The target was a YCII-related domain-containing protein from Paraburkholderia: MASNVRERLAGLLGLPLFAILSSDVEDPQVLEPHLNDHLDYMIGLEKHGLLFGSGPFKNSRGHLTGGGLTIVRAPTFEDARRLAEQDPFVKNGLRTFDVRSWTLSEGSLTLTISFSDQSVKVV

The starting binder was a nanobody: QVQLVESGGGVVQPGRSLRLSCAASGSISSFNYIGWYRQAPGKQRELVASIKVSTGETNYADSVKGRFTISRDNSKNTMYLQMNSLKPEDTAVYYCYATRVRRLPSGTDLIKFYWGQGTQVTVSS

In silico complex, binder last:
């Protein structure tokens, strides 16, 4: 009943991840010469199974801020920090970051697989 | 008001050297990164060399490693780029730059860039 809040919390997904929150840049065009290296870094994380997901931030007017959120699979804060430090944006002083422990507990993901064209749609 | 002023550009023959200087209006110890970008005609601006101010750690573009050396003199608030063994491919406008990290009220960091006006380097036979 109400005394079982701990049981309800224990029943959640409880997937331990790390959120890497990246800085904004006043003039995001400065990132452009470094984008290919940054994408190689992100694809490398994905290929090694370390990237849960990533995406850029937009401001209230819909413009990219130069910052973003990167969610990684890592066993410790130090390991997550080490991954964040490998980002070419960080190495070139175009990005700072904060690391936070983030436990994925609630939410849903729906996959639609269409047999007629062998496609996958994620919602 | 941050002002960065480059000097030392010019026309030189291949294989020669130039030394660029960049004087800052304030203390370069207060920046996060300092360094040099360049832009050749019709090309994207590219990083040449940088110093992480807090550690002194340097970074160089692959195309200039072993030929260019970045340095600083904190007492003169000046950074330098020593360019040796210059090639025609090094022809560009060279910009010194500096960054600061500003904490926004939201708690998010913002990276601010400051640029010099640029100095032309031409390497021609």
């Amino acid at each position: 009943m109400a005394s079982n809040v701990r049981e309800r919390l224990a029943g959640l997904l409880g997937l331990p991840l790390f959120a890497i929150l990246s800085s904004d840049v006043e003039d995001p065009q400065v990132l452009e010469p470094h984008l290919n290296d940054h994408l190689d870094y992100m694809i490398g994380l994905e290929k090694h199974g370390l990237l849960f997901g990533s995406g850029p931030f937009k401001n209230s007017r819909g413009h990219l801020t130069g910052g973003g959120l990167t969610i990684v699979r890592a066993p410790t804060f130090e390991d997550a920090r080490r991954l964040a430090e490998q980002d070419p944006f960080v190495k070139n002083g175009l990005r700072t970051f904060d690391v936070r422990s983030w436990t994925l507990s609630e939410g849903s993901l729906t996959l639609t697989i269409s047999f007629s064209d062998q496609s996958v749609k994620v919602v | 008001q941050v002002q960065l002023v480059e000097s030392g550009g010019g026309v030189v023959q291949p294989g020669r050297s130039l030394r660029l200087s960049c004087a800052a209006s304030g203390s370069i110890s207060s920046f996060n990164y300092i360094g040099w970008y360049r832009q050749a005609p019709g090309k994207q601006r590219e990083l040449v060399a940088s110093i992480k101010v807090s550690t002194g750690e340097t970074n160089y573009a692959d195309s200039v490693k072993g030929r260019f050396t970045i340095s600083r003199d904190n007492s003169k608030n000046t950074m330098y780029l020593q360019m040796n063994s210059l090639k025609p491919e090094d022809t560009a406008v060279y910009y010194c730059y500096a960054t600061r990290v500003r904490r926004l009220p939201s708690g998010t960091d913002l990276i601010k860039f400051y640029w010099g006006q640029g100095t032309q380097v031409t390497v021609s036979s």

Residues are numbered sequentially along each chain, without an antibody numbering scheme. The site combined the target's S23 to E26 loop, a helical patch from V30 to H34, and the stretch from V90 to T96. The binder's CDR3 lay along that loop, with D109 and I111 making backbone hydrogen bonds, while CDR1, CDR2 and the framework gathered around target N92 and H34.

Every structure and binding change here was computed, and none was measured. Each variant was compared with the parent, the best design up to that point.

## Variant 1

We began in CDR3 with F113->Y, where the phenylalanine rested against target V30 and L94. The variant's predicted affinity fell sharply, and it had no reliable pose. The added hydroxyl may have been hard to accommodate against two hydrophobic side chains.

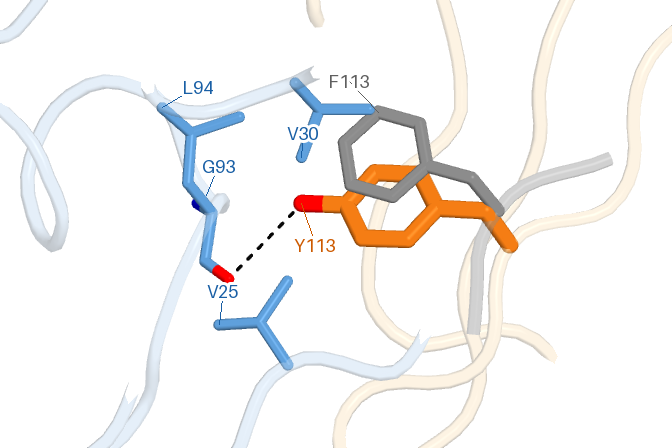
F113->Y near target V30 and L94, with the old side chain gray, the new one orange and target residues blue. Each close-up shows one of several predicted models, with close polar atoms joined by dashes; the description keeps to bonds found in a majority of the models.

## Variant 2

Y97->K replaced a CDR3 tyrosine that only grazed target N92. Bearing this substitution, the binder was predicted to bind far less strongly, and could not be placed with confidence. So light a contact hardly explains that, though the ring may have supported the binder's own structure.

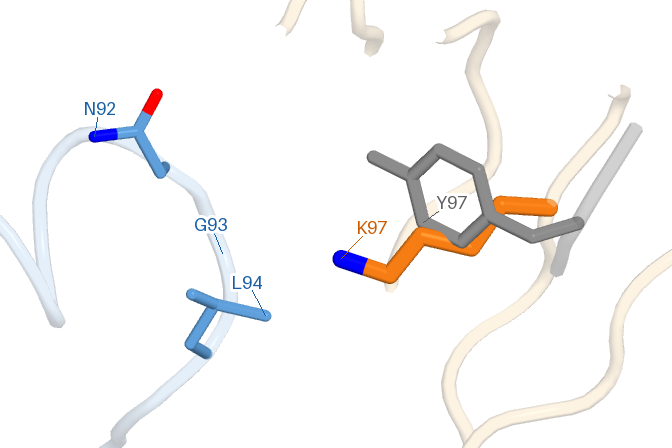
Y97->K beside target N92, G93 and L94.

## Variant 3

Next came N32->Y and Y33->F in CDR1, with T99->S in CDR3. N32 had no stable contact, Y33 leaned on target N92 and G93, and T99 brushed G93. With these edits, modelled binding got better, and the variant became the parent.

Y32 now lay against target G93 and T96, F33 added K91 to its contacts, and S99 still brushed G93. Broader aromatic coverage plausibly helped, although no edit can take the credit alone.

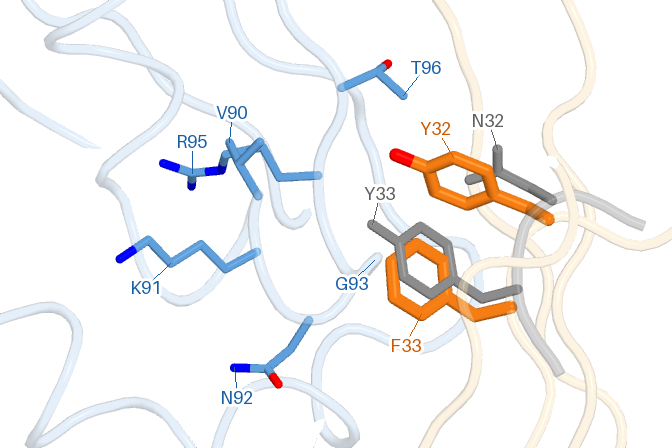
N32->Y and Y33->F along target V90 to G93, R95 and T96.

## Variant 4

In CDR2, N59->R replaced an asparagine hydrogen-bonded to target N92. Here the edit greatly lowered predicted binding. The arginine lost that bond and pressed against target K91, while binder D109 lost its bond to target T96. Trading a polar partner for repulsion between positive charges was the likely cost.

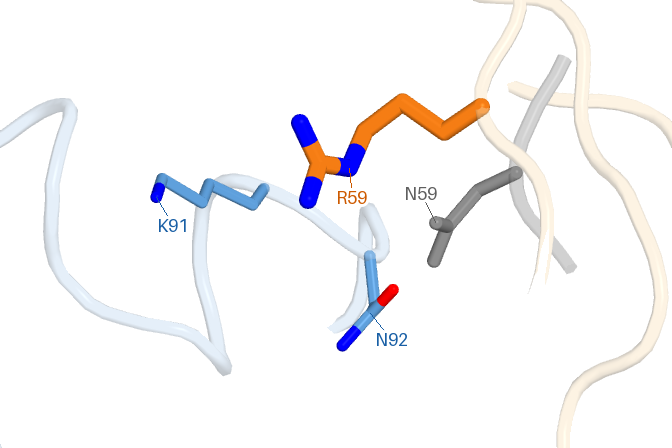
N59->R beside target K91 and N92.

## Variant 5

This variant combined Y32->R, F33->L and L110->I. The two rings covered target K91 to G93 and T96, and L110 in CDR3 lay along target D24 to E26. Following these edits, the binder was expected to bind much less tightly, and no dependable pose emerged. Removing both rings may have stripped away too much packing, but the isoleucine could also have contributed.

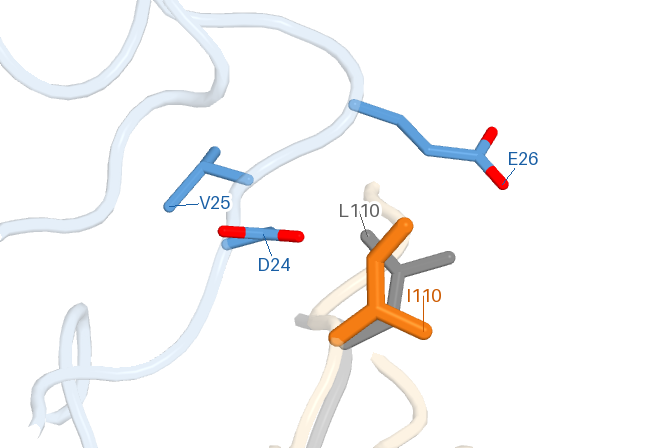
L110->I along target D24, V25 and E26.

## Variant 6

Then came Y32->T, L110->V and I111->L. Y32 touched target G93 and T96, L110 touched D24 to E26, and I111 met V25 while bonding to the backbone of D24 and E26. The computed direction for binding was steeply downward.

T32 barely reached target T96, and V110 kept its neighbours. L111 held the backbone bonds but shifted toward target L94 and R95. Binder Y37 and L47 lost their contacts with target H34, and new hydrogen bonds elsewhere apparently did not make up for the disturbed fit.

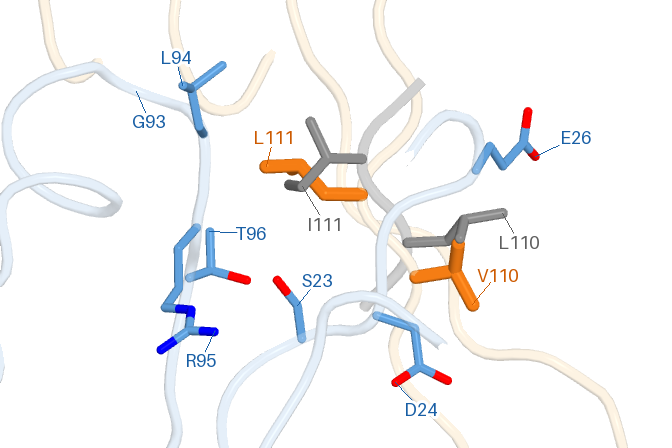
I111->L and L110->V among target S23, D24, E26 and G93 to T96.

## Variant 7

F33->Y, Y97->R and L110->F changed residues that, respectively, covered target K91 to G93, grazed N92 and lay along D24 to E26. The variant's predicted affinity decreased greatly, with no trustworthy placement. A positive charge at binder position 97 had now twice accompanied such a result, though here the other edits clouded the cause.

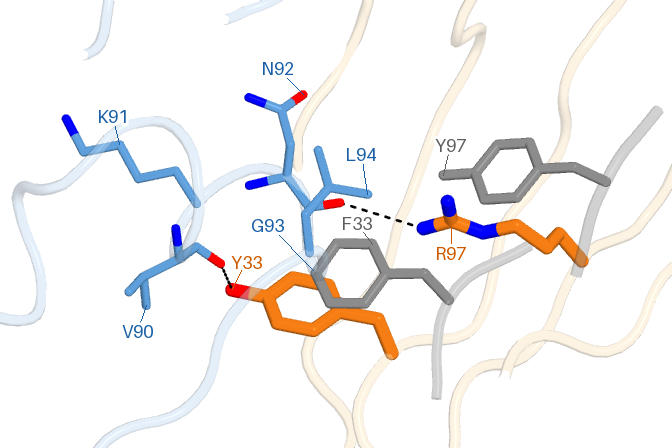
F33->Y and Y97->R near target V90 to L94.

## Variant 8

This variant carried I34->M in CDR1, with T108->N and F113->V in CDR3. I34 made no lasting target contact, T108 skimmed target D24, and F113 touched V30 and L94. Bearing these substitutions, the binder was predicted to bind more strongly, and it became the parent.

M34 stayed off the target, N108 still skimmed D24, and V113 kept only V30. Elsewhere, binder Y37 settled against target P33 and H34, binder Q44 left P33, and Y97 bonded to the backbone of target N92. The smaller valine may have let the surfaces seat better, but it was not tested alone.

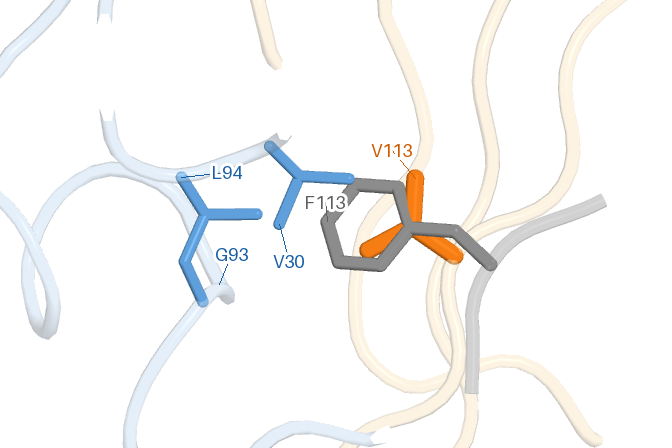
F113->V near target V30, G93 and L94.

## Variant 9

Next were F33->D, V101->H and L110->Y. F33 covered target K91 to G93, V101 in CDR3 touched T96, and L110 followed the D24 loop. When it came to this trio, modelled binding got far worse, and the pose was uncertain. All three edits made nonpolar contact residues more polar, which probably cost packing.

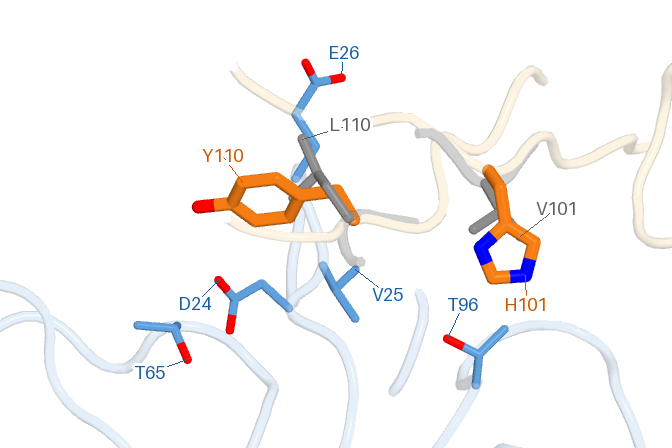
L110->Y and V101->H, laid onto the earlier design's pose, with target D24 to E26, T65 and T96.

## Variant 10

D109->T, K112->I and V113->F all fell in CDR3. D109 bonded to target T96 and the D24 backbone, K112 formed a salt bridge with E26, and V113 touched V30. Here the edits lowered predicted binding.

T109 kept the backbone bond and met target S23, but lost T96. I112 touched target E26 without a complementary charge. F113 regained target L94, while binder Y97 and S99 lost their bonds to the target backbone. Together, those polar losses probably outweighed the added packing.

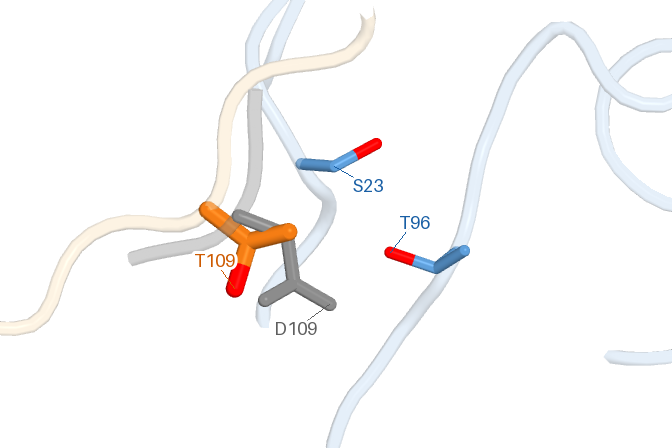
D109->T beside target S23 and T96.

## Variant 11

I111->H came alone. In this parent, the isoleucine bonded to the backbone of target D24 and E26, and nestled against V25, L94 and R95. Following the edit, the binder was expected to bind far less tightly, and no convincing pose was found. A flat, polar ring likely fitted poorly into this largely hydrophobic niche.

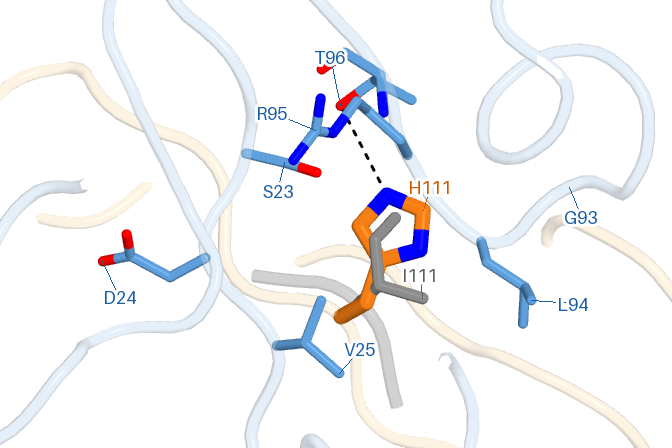
I111->H between target S23 to V25 and G93 to T96.

## Variant 12

This variant joined F33->Y and L110->F with S50->G in CDR2. F33 covered target K91 to G93, L110 spanned D24 to E26, and S50 lightly touched K91 and N92. For predicted binding, the direction was sharply downward.

Y33 lost target K91, G50 had no persistent contact, and F110 retained only D24. Binder D109 also lost its bond to target T96. The bulkier ring at 110 may have sat badly along the loop, though the effects cannot be separated.

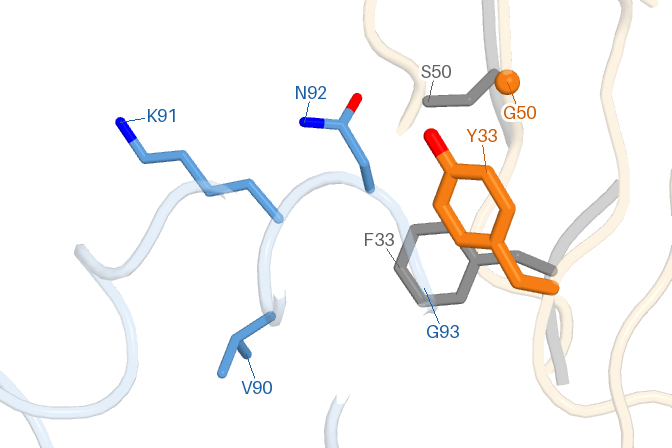
F33->Y and S50->G near target V90 to G93.

## Variant 13

L104->W, N108->I and L110->K were all in CDR3. L104 and N108 just reached target D24, while L110 lay along D24 to E26. The variant's computed affinity decreased.

W104 found no steady partner, and I108 only brushed target S22 and D24. K110 kept the leucine's contacts but formed no salt bridge with the acidic loop. Binder I111 slipped from target V25 and R95, which may account for the decline.

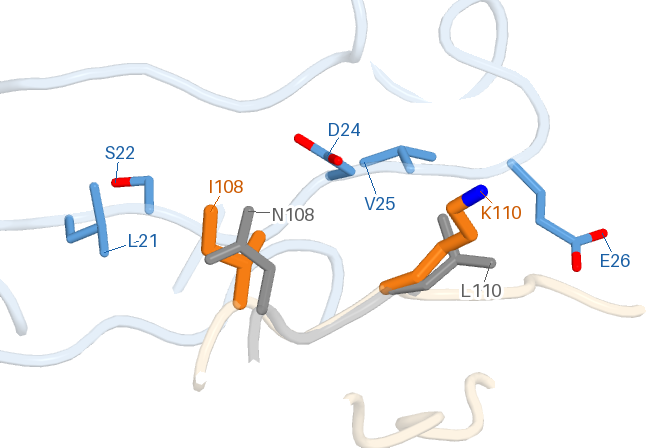
L110->K and N108->I near target L21, S22 and D24 to E26.

## Variant 14

Here we had F33->Y, M34->I and, in CDR2, E57->T. Only F33 had steady contacts, with target K91 to G93. Bearing these substitutions, the binder was predicted to bind less strongly.

Y33 kept those contacts and added a hydrogen bond to the backbone of target K91, while I34 and T57 stayed clear. The contacts do not explain the drop, and an extra hydrogen bond was no guarantee of a gain.

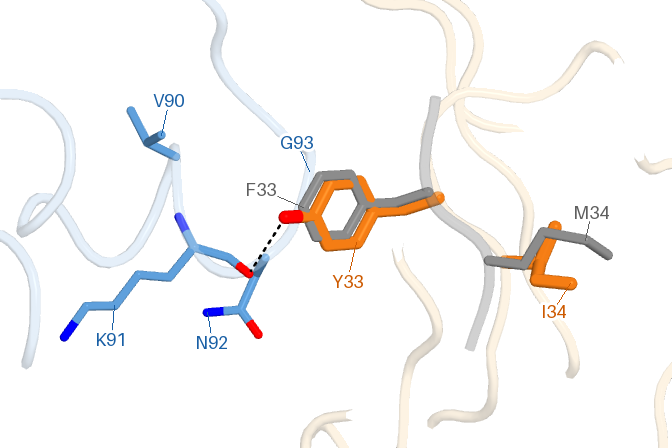
F33->Y and M34->I with target V90 to G93.

## Variant 15

I111->R replaced the isoleucine lodged against target V25, L94 and R95. With this edit, modelled binding got much worse, and the binder had no well-defined position. As with histidine, a polar group seemed ill suited to the niche, and target R95 may also have repelled the new charge.

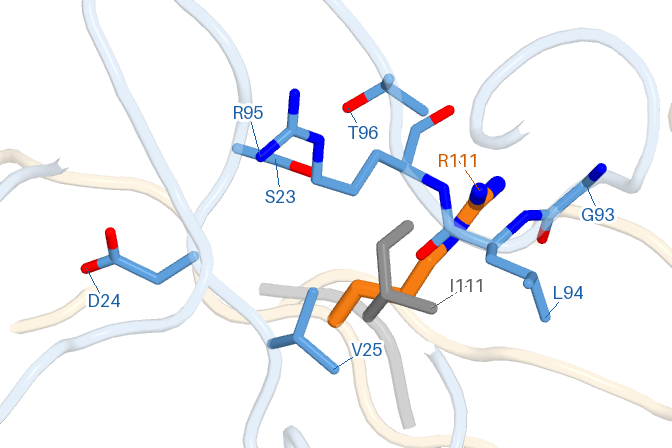
I111->R among target S23 to V25 and G93 to T96.

## Variant 16

L104->R changed a CDR3 leucine that scarcely met target D24. Here the edit raised predicted binding, and the variant became the parent.

R104 formed a salt bridge with target D24. Binder N108 also engaged, hydrogen-bonding to target D24 and the S22 backbone and touching S23. The complementary charge probably steadied this part of CDR3, where the uncharged tryptophan had found no partner.

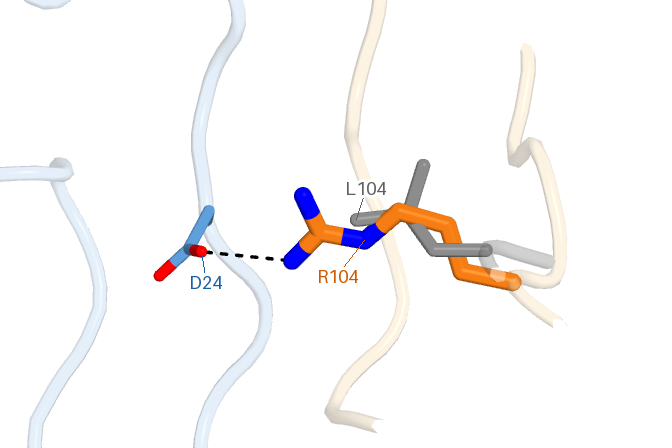
L104->R beside target D24.

## The design and its target

Variant 16 was the best overall, carrying N32->Y, Y33->F, I34->M, T99->S, L104->R, T108->N and F113->V. It had a confidently modelled interface and was predicted to bind far better than the starting design.

Its sequence was: QVQLVESGGGVVQPGRSLRLSCAASGSISSFYFMGWYRQAPGKQRELVASIKVSTGETNYADSVKGRFTISRDNSKNTMYLQMNSLKPEDTAVYYCYASRVRRRPSGNDLIKVYWGQGTQVTVSS

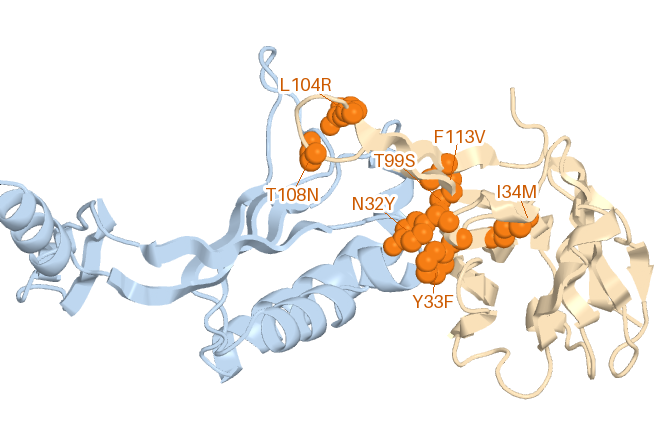
The final complex, with the target pale blue, the binder pale orange and side chains that differ from the start as orange spheres.

So what did this target want? The predictions favored a CDR3 whose residues 109 and 111 paired with the backbone of target D24 and E26. Around that pairing, they favored isoleucine at 111 against target V25 and L94, leucine at 110 along the loop, and a nonpolar residue at 113 against V30, with valine in the best design. Arginine at 104 complemented target D24, supported by asparagine at 108, while D109 bonded to target T96 and K112 stayed beside E26.

Across target K91 to T96, they favored aromatic residues at binder positions 32 and 33, tyrosine at 97 and a neutral hydrogen-bonding asparagine at 59. In the framework, Y37 and L47 held target H34.

The clearest things to avoid, each tested alone, were lysine at 97, arginine at 59, histidine or arginine at 111, and tyrosine at 113. Aromatic residues at 110 also fared badly, though only alongside other edits.